Designing a nanobody against the toxin RelE

The target is the addiction module toxin RelE from Cytophagia: MNFNVRATLGFKRQLKKIVKKHPDMKGQIDKLIDVLTIEPSMGTPLGKDCFKIRLAIPSKNKGKSGGARVITHVKVLGEVVFLLSIYDKSEQDSVTDATLDTWIEDLSE

The starting nanobody, numbered sequentially along its chain, is: DVQLQASGGGSVQAGGSLRLSCVASQNISSFKSVGWYRQVPGSQRERVALIANGLKFYAGSVEGRFTISRDNAKNSIYLQMNNLKPEDSAVYYCRAQNSRVYWGQGTQVTVSS

Folding the sequences together gives this model.
């Protein structure tokens, strides 16, 4: 395995909320983590070495706007991928640049 | 030892659809990942769609228009391409990975405006 995957406290809190409504999301995230260890730049680039990854929410199956979104930040030199955020697309549309900046600044410690 | 045969390319007008197929010589259920990549001459081969560890991933430029699928009974991987744009013109390659990476020979897709 080439990259370490680390979840932030914010990601963990958001994931708990989603898993409470959709328990099968735990398995989806475990699968995603395995993919990210070898494919760290997966998803749509957002700039600032951040990516947006679309994941299905299997128990929702025929949802209006699709499944969950996972926001990552990749530090290639450190061989690490940070899981910054996870949200249900039906409850939140997008993430602003200012929010990304805040999340990235919080990692510098 | 694993052979991948890609087909289904062709010429189509913008807004049209094509379905690409890739047939494997072995049971595709054993692969960790299967996917489609594309390449325009002079550029790097880019990932278009991937099934890995049971999850589906798409390039941003094709999300909502392309759908990857697999049929284990037919040892086949498919790419349904809808609402095609001239920017989608490329040679499309299927890829499968277990302990090794295997590539198909490619199929040309040409989208005219």
């Amino acid at each position: 395995m080439n990259f370490n995957v680390r979840a932030t406290l914010g990601f963990k809190r958001q994931l708990k909320k989603i898993v409470k409504k959709h328990p099968d999301m735990k398995g989806q995230i475990d699968k995603l983590i395995d993919v990210l260890t070898i494919e760290p730049s997966m998803g749509t680039p957002l700039g600032k070495d951040c990516f947006k990854i679309r994941l299905a929410i299997p128990s929702k199956n025929k949802g209006k706007s699709g499944g969950a979104r996972v926001i990552t930040h990749v530090k290639v030199l450190g061989e690490v991928v940070f899981l910054l955020s996870i949200y249900d697309k039906s409850e939140q549309d997008s993430v602003t640049d200012a929010t990304l900046d805040t999340w990235i600044e919080d990692l510098s410690e | 030892d694993v052979q991948l045969q890609a087909s289904g390319g062709g010429s189509v007008q913008a807004g049209g659809s094509l379905r690409l197929s890739c047939v494997a010589s072995q049971n595709i259920s054993s692969f960790k990942s299967v996917g489609w990549y594309r390449q325009v001459p002079g550029s790097q081969r880019e990932r278009v769609a991937l099934i890995a560890n049971g999850l589906k991933f798409y390039a941003g430029s094709v999300e909502g228009r392309f759908t990857i699928s697999r049929d284990n009974a037919k040892n086949s991987i498919y790419l349904q391409m809808n609402n095609l744009k001239p920017e989608d013109s490329a040679v499309y390659y299927c890829r499968a990975q277990n302990s090794r990476v295997y590539w198909g020979q490619g199929t040309q897709v040409t989208v005219s405006s």

Every structure here, and every gain, loss or tie, is a computational estimate rather than a measurement.

1. Problem: What does L55I, in the binder's CDR2, do to the starting design? Solution: The modelled interface deteriorates. Binder L55 rests against the target's helical K31 and L32 and the target's own L55, on a strand. With isoleucine, the model cannot place the binder reliably. The two side chains are equal in size, so branching closer to the backbone may be the trouble.

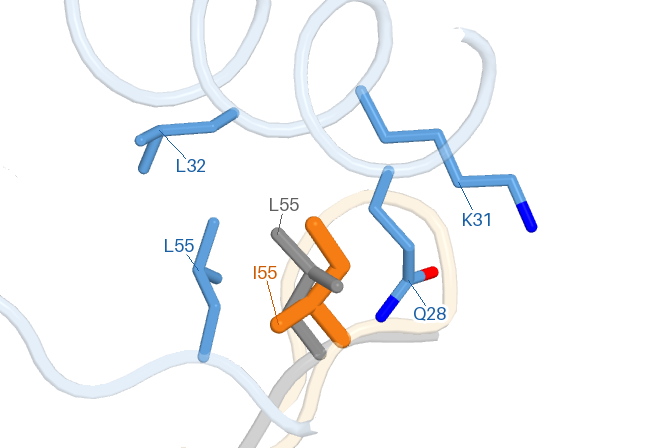
L55I beside target Q28, K31, L32 and L55, with the old side chain gray, the new one orange and target residues blue. Dashes in these pictures mark polar contacts in a single prediction; only those that persist from model to model count as bonds in the text.

2. Problem: How does N53L, also in CDR2, fare? Solution: It is a poorer predicted binder. Binder N53 hydrogen-bonds to the backbone of target K31. A leucine side chain cannot make that bond, and with no dependable pose there is no sign of anything replacing it.

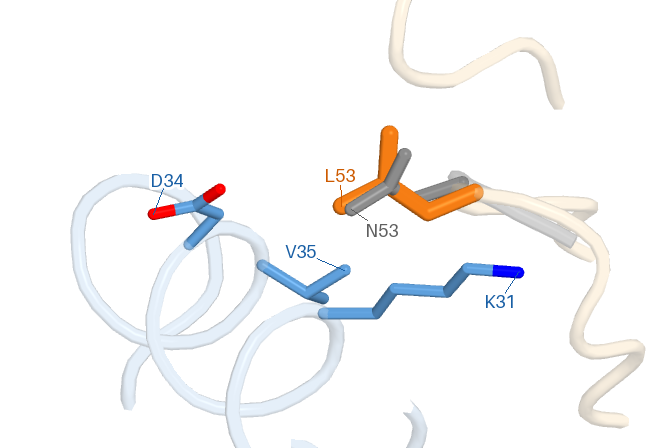
N53L near target K31, D34 and V35.

3. Problem: What about N53Y at the same position? Solution: This variant is far more likely to bind, by the model, and becomes the parent sequence. The K31 bond gives way to a ring lying along target helix residues D34, V35 and I38. Binder L50 also gains contact with target loop residue E39, and binder R95 forms a salt bridge to it. A broad ring seems to repay the lost bond where leucine does not.

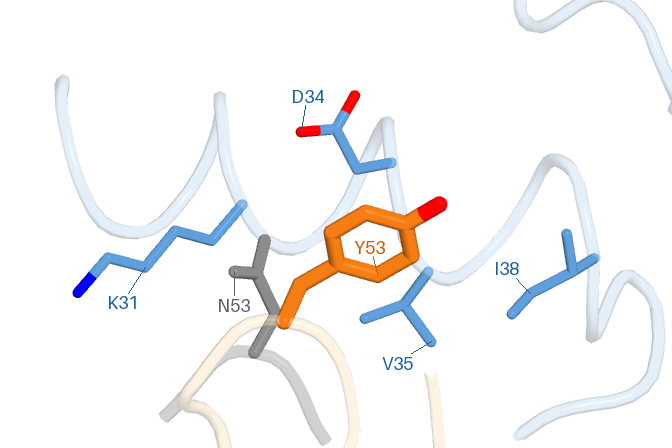
N53Y with target K31, D34, V35 and I38.

4. Problem: What follows from Q97R in the binder's CDR3? Solution: The modelled interface improves, and the mutation joins the parent sequence. Glutamine only grazes target I38 and E39. Arginine leans on I38 and hydrogen-bonds to its backbone, probably helped by its longer reach.

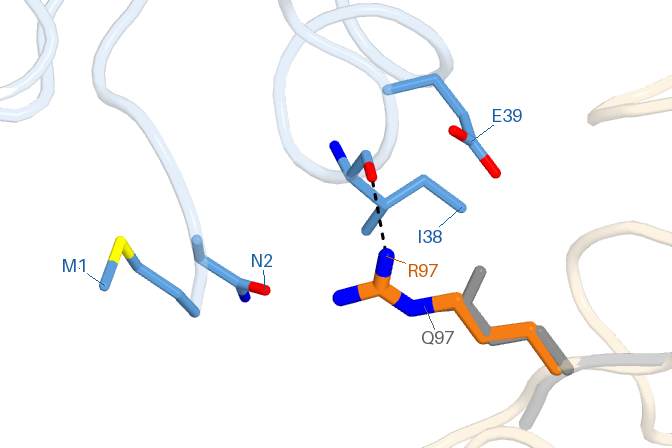
Q97R near target M1, N2, I38 and E39.

5. Problem: How does S33T, in the binder's CDR1, compare? Solution: It is inferior by the score. Serine just brushes target I38 and E39, while threonine, with its extra methyl group, sits against I38. That added contact does not explain the decline.

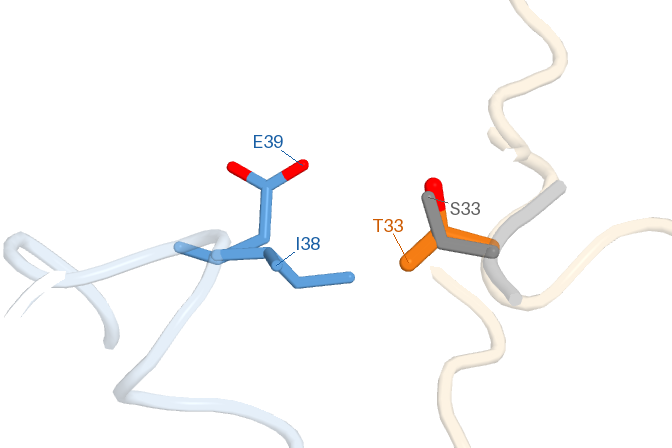
S33T beside target I38 and E39.

6. Problem: What is the effect of F57I in CDR2? Solution: The result is a much poorer predicted binder. Binder F57 spans a hydrophobic patch of target L32, V35, M42 and I53, where helix, loop and strand meet. Isoleucine reaches only M42, and binder L50 loses touch with target E39. The smaller side chain apparently cannot cover the patch.

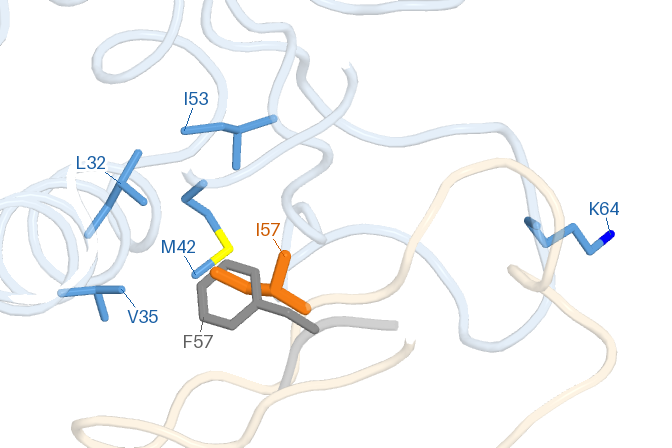
F57I with target L32, V35, M42, I53 and K64.

7. Problem: And F57V? Solution: The modelled interface deteriorates sharply. Where phenylalanine covers that patch, valine leaves the binder's placement uncertain. Together with step 6, this suggests that the site needs the ring's breadth as well as its hydrophobicity.

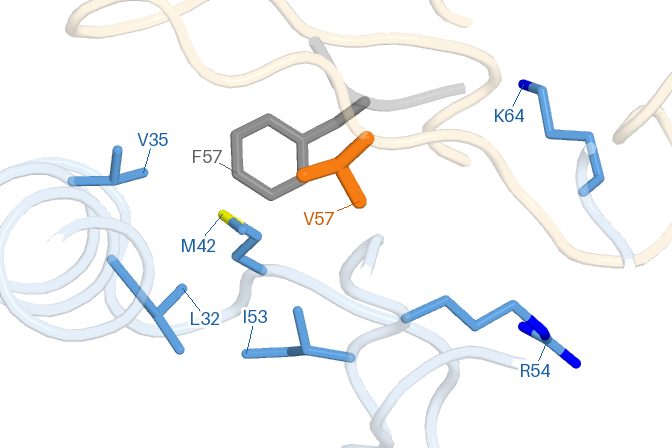
F57V with target L32, V35, M42, I53, R54 and K64.

8. Problem: What does R95N do in CDR3? Solution: It makes the nanobody less likely to bind, by the model. Binder R95 pairs with the negative charge of target E39. Asparagine, short and neutral, keeps no lasting contact with the target, so the missing salt bridge is the likely cost.

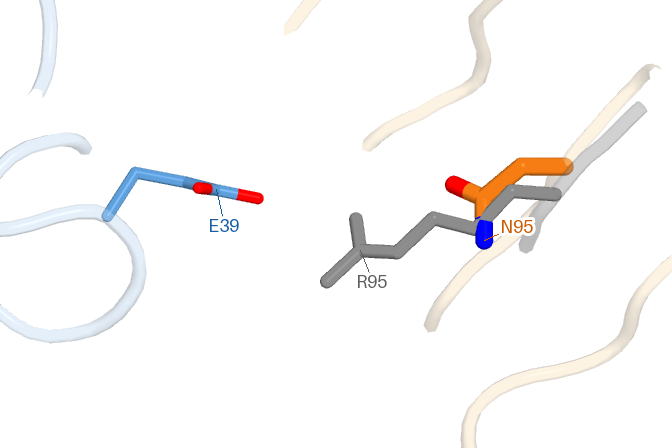
R95N opposite target E39.

9. Problem: How does L50V in CDR2 turn out? Solution: It is superior by the score and enters the parent sequence. Leucine touches target E39 and M42, whereas valine touches only M42. Withdrawing a nonpolar group from a carboxylate may leave room for polar partners. Indeed, binder S33 hydrogen-bonds to E39 in this design, and binder R97 also bonds to the backbone of target M1.

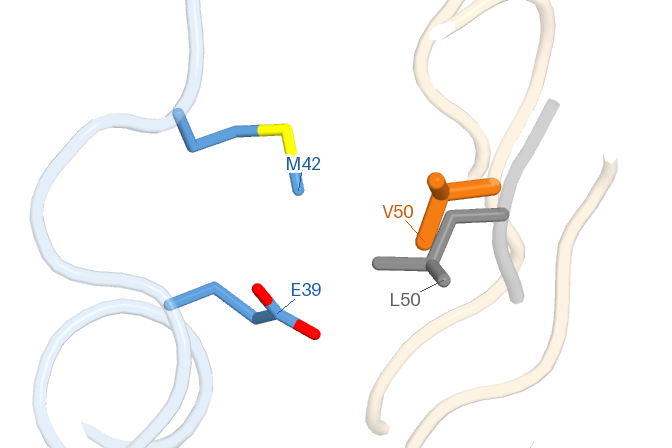
L50V beside target E39 and M42.

10. Problem: With V50 in place, what does S33T do? Solution: Again it gives a poorer predicted binder. Serine's hydrogen bond to target E39 disappears, and threonine only skims I38 and E39. Binder R97 gains a salt bridge to E39 but loses its bond to the target's M1 backbone. The extra methyl may disturb a closely fitted polar arrangement.

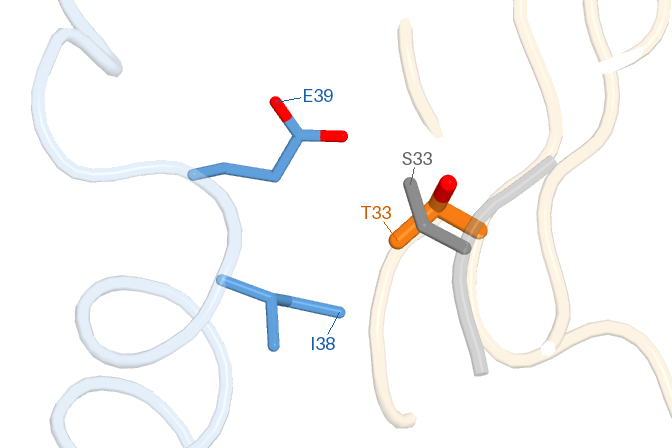
S33T with target I38 and E39.

11. Problem: What comes of A52F in CDR2? Solution: The variant is far inferior by the score. Alanine touches target V35, and phenylalanine extends to I38, E39 and M42 as well, while binder framework residue R47 gains a salt bridge to E39. However, binder S33 loses its bond to E39, and binder R97 its backbone bonds to target M1 and I38. The ring probably crowds out these polar contacts.

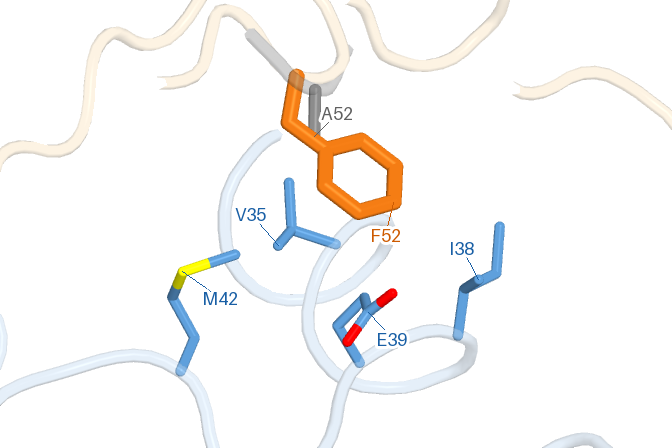
A52F against target V35, I38, E39 and M42.

12. Problem: How does the binder respond to S33H? Solution: It is much less likely to bind, by the model. Histidine keeps serine's hydrogen bond to target E39 and presses against that residue too. Binder R47 gains a salt bridge to E39 and binder E63 meets target R54, but binder V50 leaves target M42 and binder R97 loses the target's M1 backbone. The bond to E39 is thus not enough, and the added bulk seems to shift the binder.

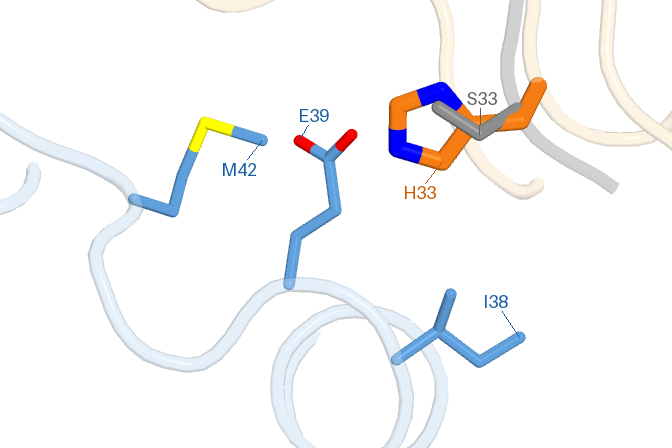
S33H near target I38, E39 and M42.

13. Problem: What happens with L55G in the binder? Solution: The modelled interface deteriorates greatly. Glycine has no side chain to lay against target K31, L32 and L55, and no trustworthy pose emerges. Lost hydrophobic contact and a more flexible loop could both contribute.

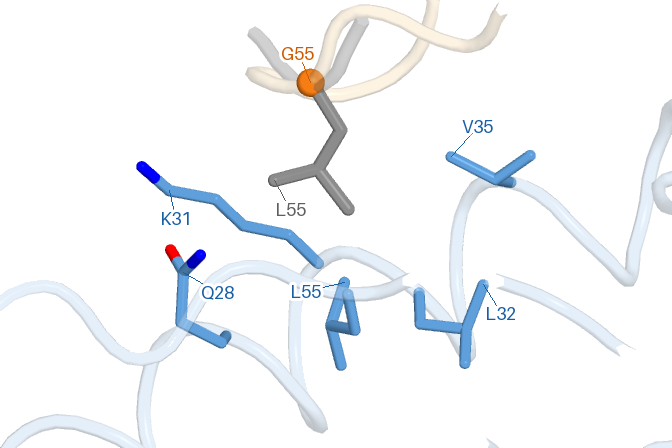
L55G, laid onto the earlier design's pose, with target Q28, K31, L32, V35 and L55.

14. Problem: What difference does Y53F make in the binder? Solution: The two are about level by the score, and the parent sequence keeps tyrosine. Phenylalanine covers the same target residues, D34, V35 and I38. This points to the ring, rather than the hydroxyl, as the source of the gain in step 3.

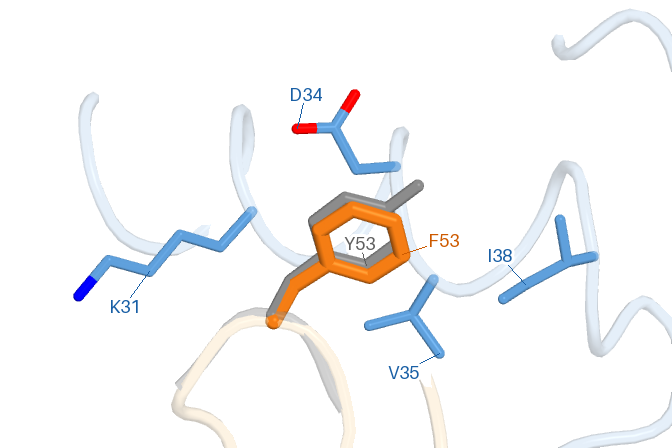
Y53F along target K31, D34, V35 and I38.

15. Problem: Where does L55V leave the binder? Solution: It is a far poorer predicted binder. Leucine's seat on target K31, L32 and L55 gives way to an uncertain placement. Valine is shorter and branches early like isoleucine, so it may not reach into the site.

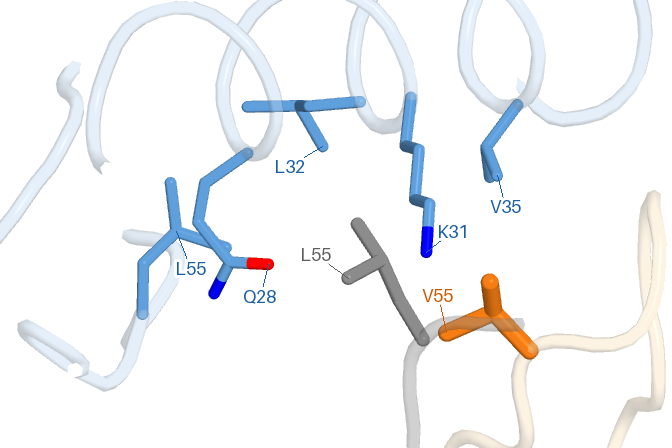
L55V with target Q28, K31, L32, V35 and L55.

16. Problem: What does V50Q do in CDR2? Solution: This design is inferior by the score. Glutamine keeps valine's contact with target M42 and adds a hydrogen bond to E39, so the contacts alone do not account for the drop. Since leucine also trails valine, the position may favor a compact side chain.

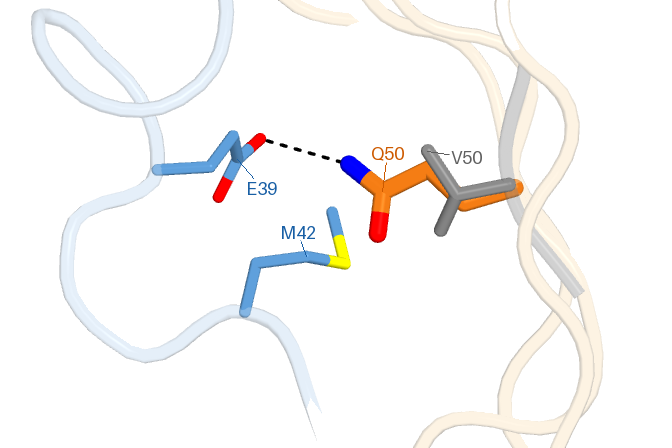
V50Q beside target E39 and M42.

17. Problem: How does the binder fare with L55Y? Solution: By the model, it is far less likely to bind. No reliable pose replaces leucine's fit against target K31, L32 and L55. With smaller residues also losing here, the site seems to select for shape, and the ring may be too bulky.

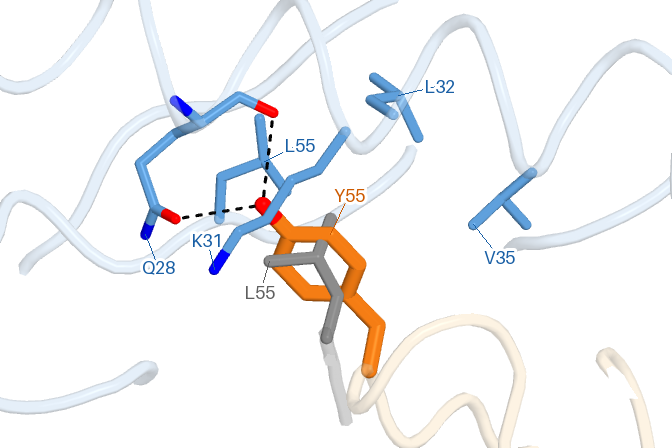
L55Y with target Q28, K31, L32, V35 and L55.

18. Problem: What does L55I do in the current parent sequence? Solution: The modelled interface deteriorates markedly. This time the binder can be placed, and isoleucine retains target K31 while losing target L32 and L55. Those hydrophobic partners appear to need leucine's more distant branch.

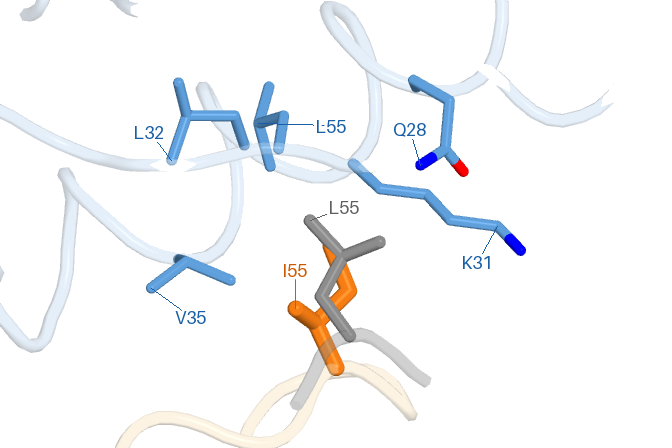
L55I with target Q28, K31, L32, V35 and L55.

19. Problem: What is the result of R95Y in CDR3? Solution: It yields a poorer predicted binder. Tyrosine exchanges the salt bridge to target E39 for a hydrogen bond, and binder R97 loses its bond to the target's M1 backbone. As in step 8, a neutral residue seems unable to stand in for the positive charge.

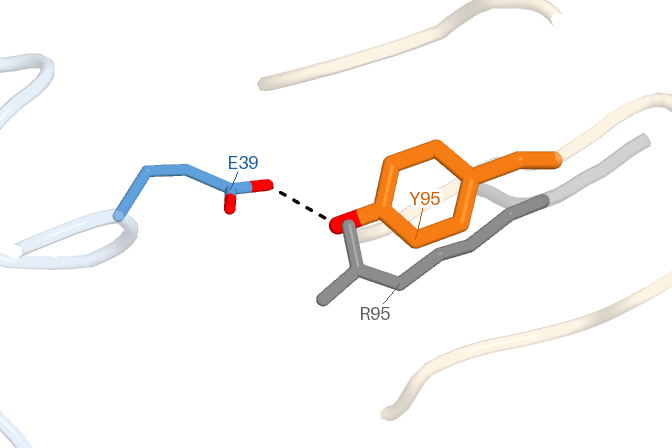
R95Y facing target E39.

The best design carries L50V/N53Y/Q97R. It is a far better predicted binder than the start, and its interface is modelled with confidence. Its sequence is: DVQLQASGGGSVQAGGSLRLSCVASQNISSFKSVGWYRQVPGSQRERVAVIAYGLKFYAGSVEGRFTISRDNAKNSIYLQMNNLKPEDSAVYYCRARNSRVYWGQGTQVTVSS

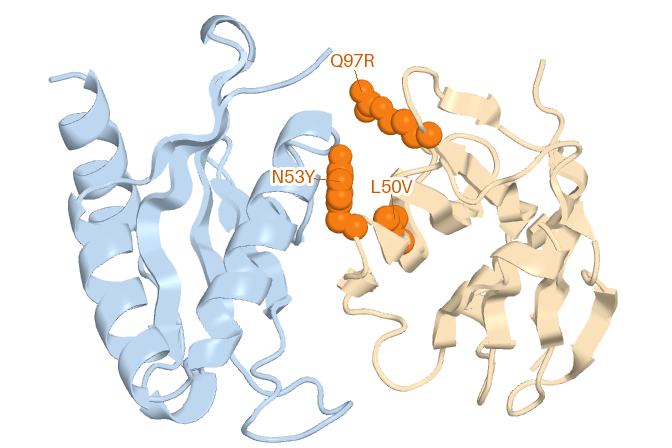
The final complex, with the target pale blue, the binder pale orange and the side chains that differ from the start as orange spheres.

Against RelE, the predictions favor a closely fitted hydrophobic CDR2. They call for an aromatic ring, tyrosine or phenylalanine, at binder position 53 along target D34, V35 and I38; leucine at 55 against target K31, L32 and L55; and phenylalanine at 57 across target L32, V35, M42 and I53. Nearby side chains do best compact, with binder A52 on target V35 and binder V50 joining R47 on target M42.

Around target I38 and E39, the predictions favor polar partners on the binder: a small serine at 33 and a positive arginine at 95 for E39, and arginine at 97 for the backbone of M1 and I38. They disfavor shrinking binder F57, reshaping binder L55, neutralizing R95 and adding bulk at 33, 50 or 52, even when the larger residue makes new contacts.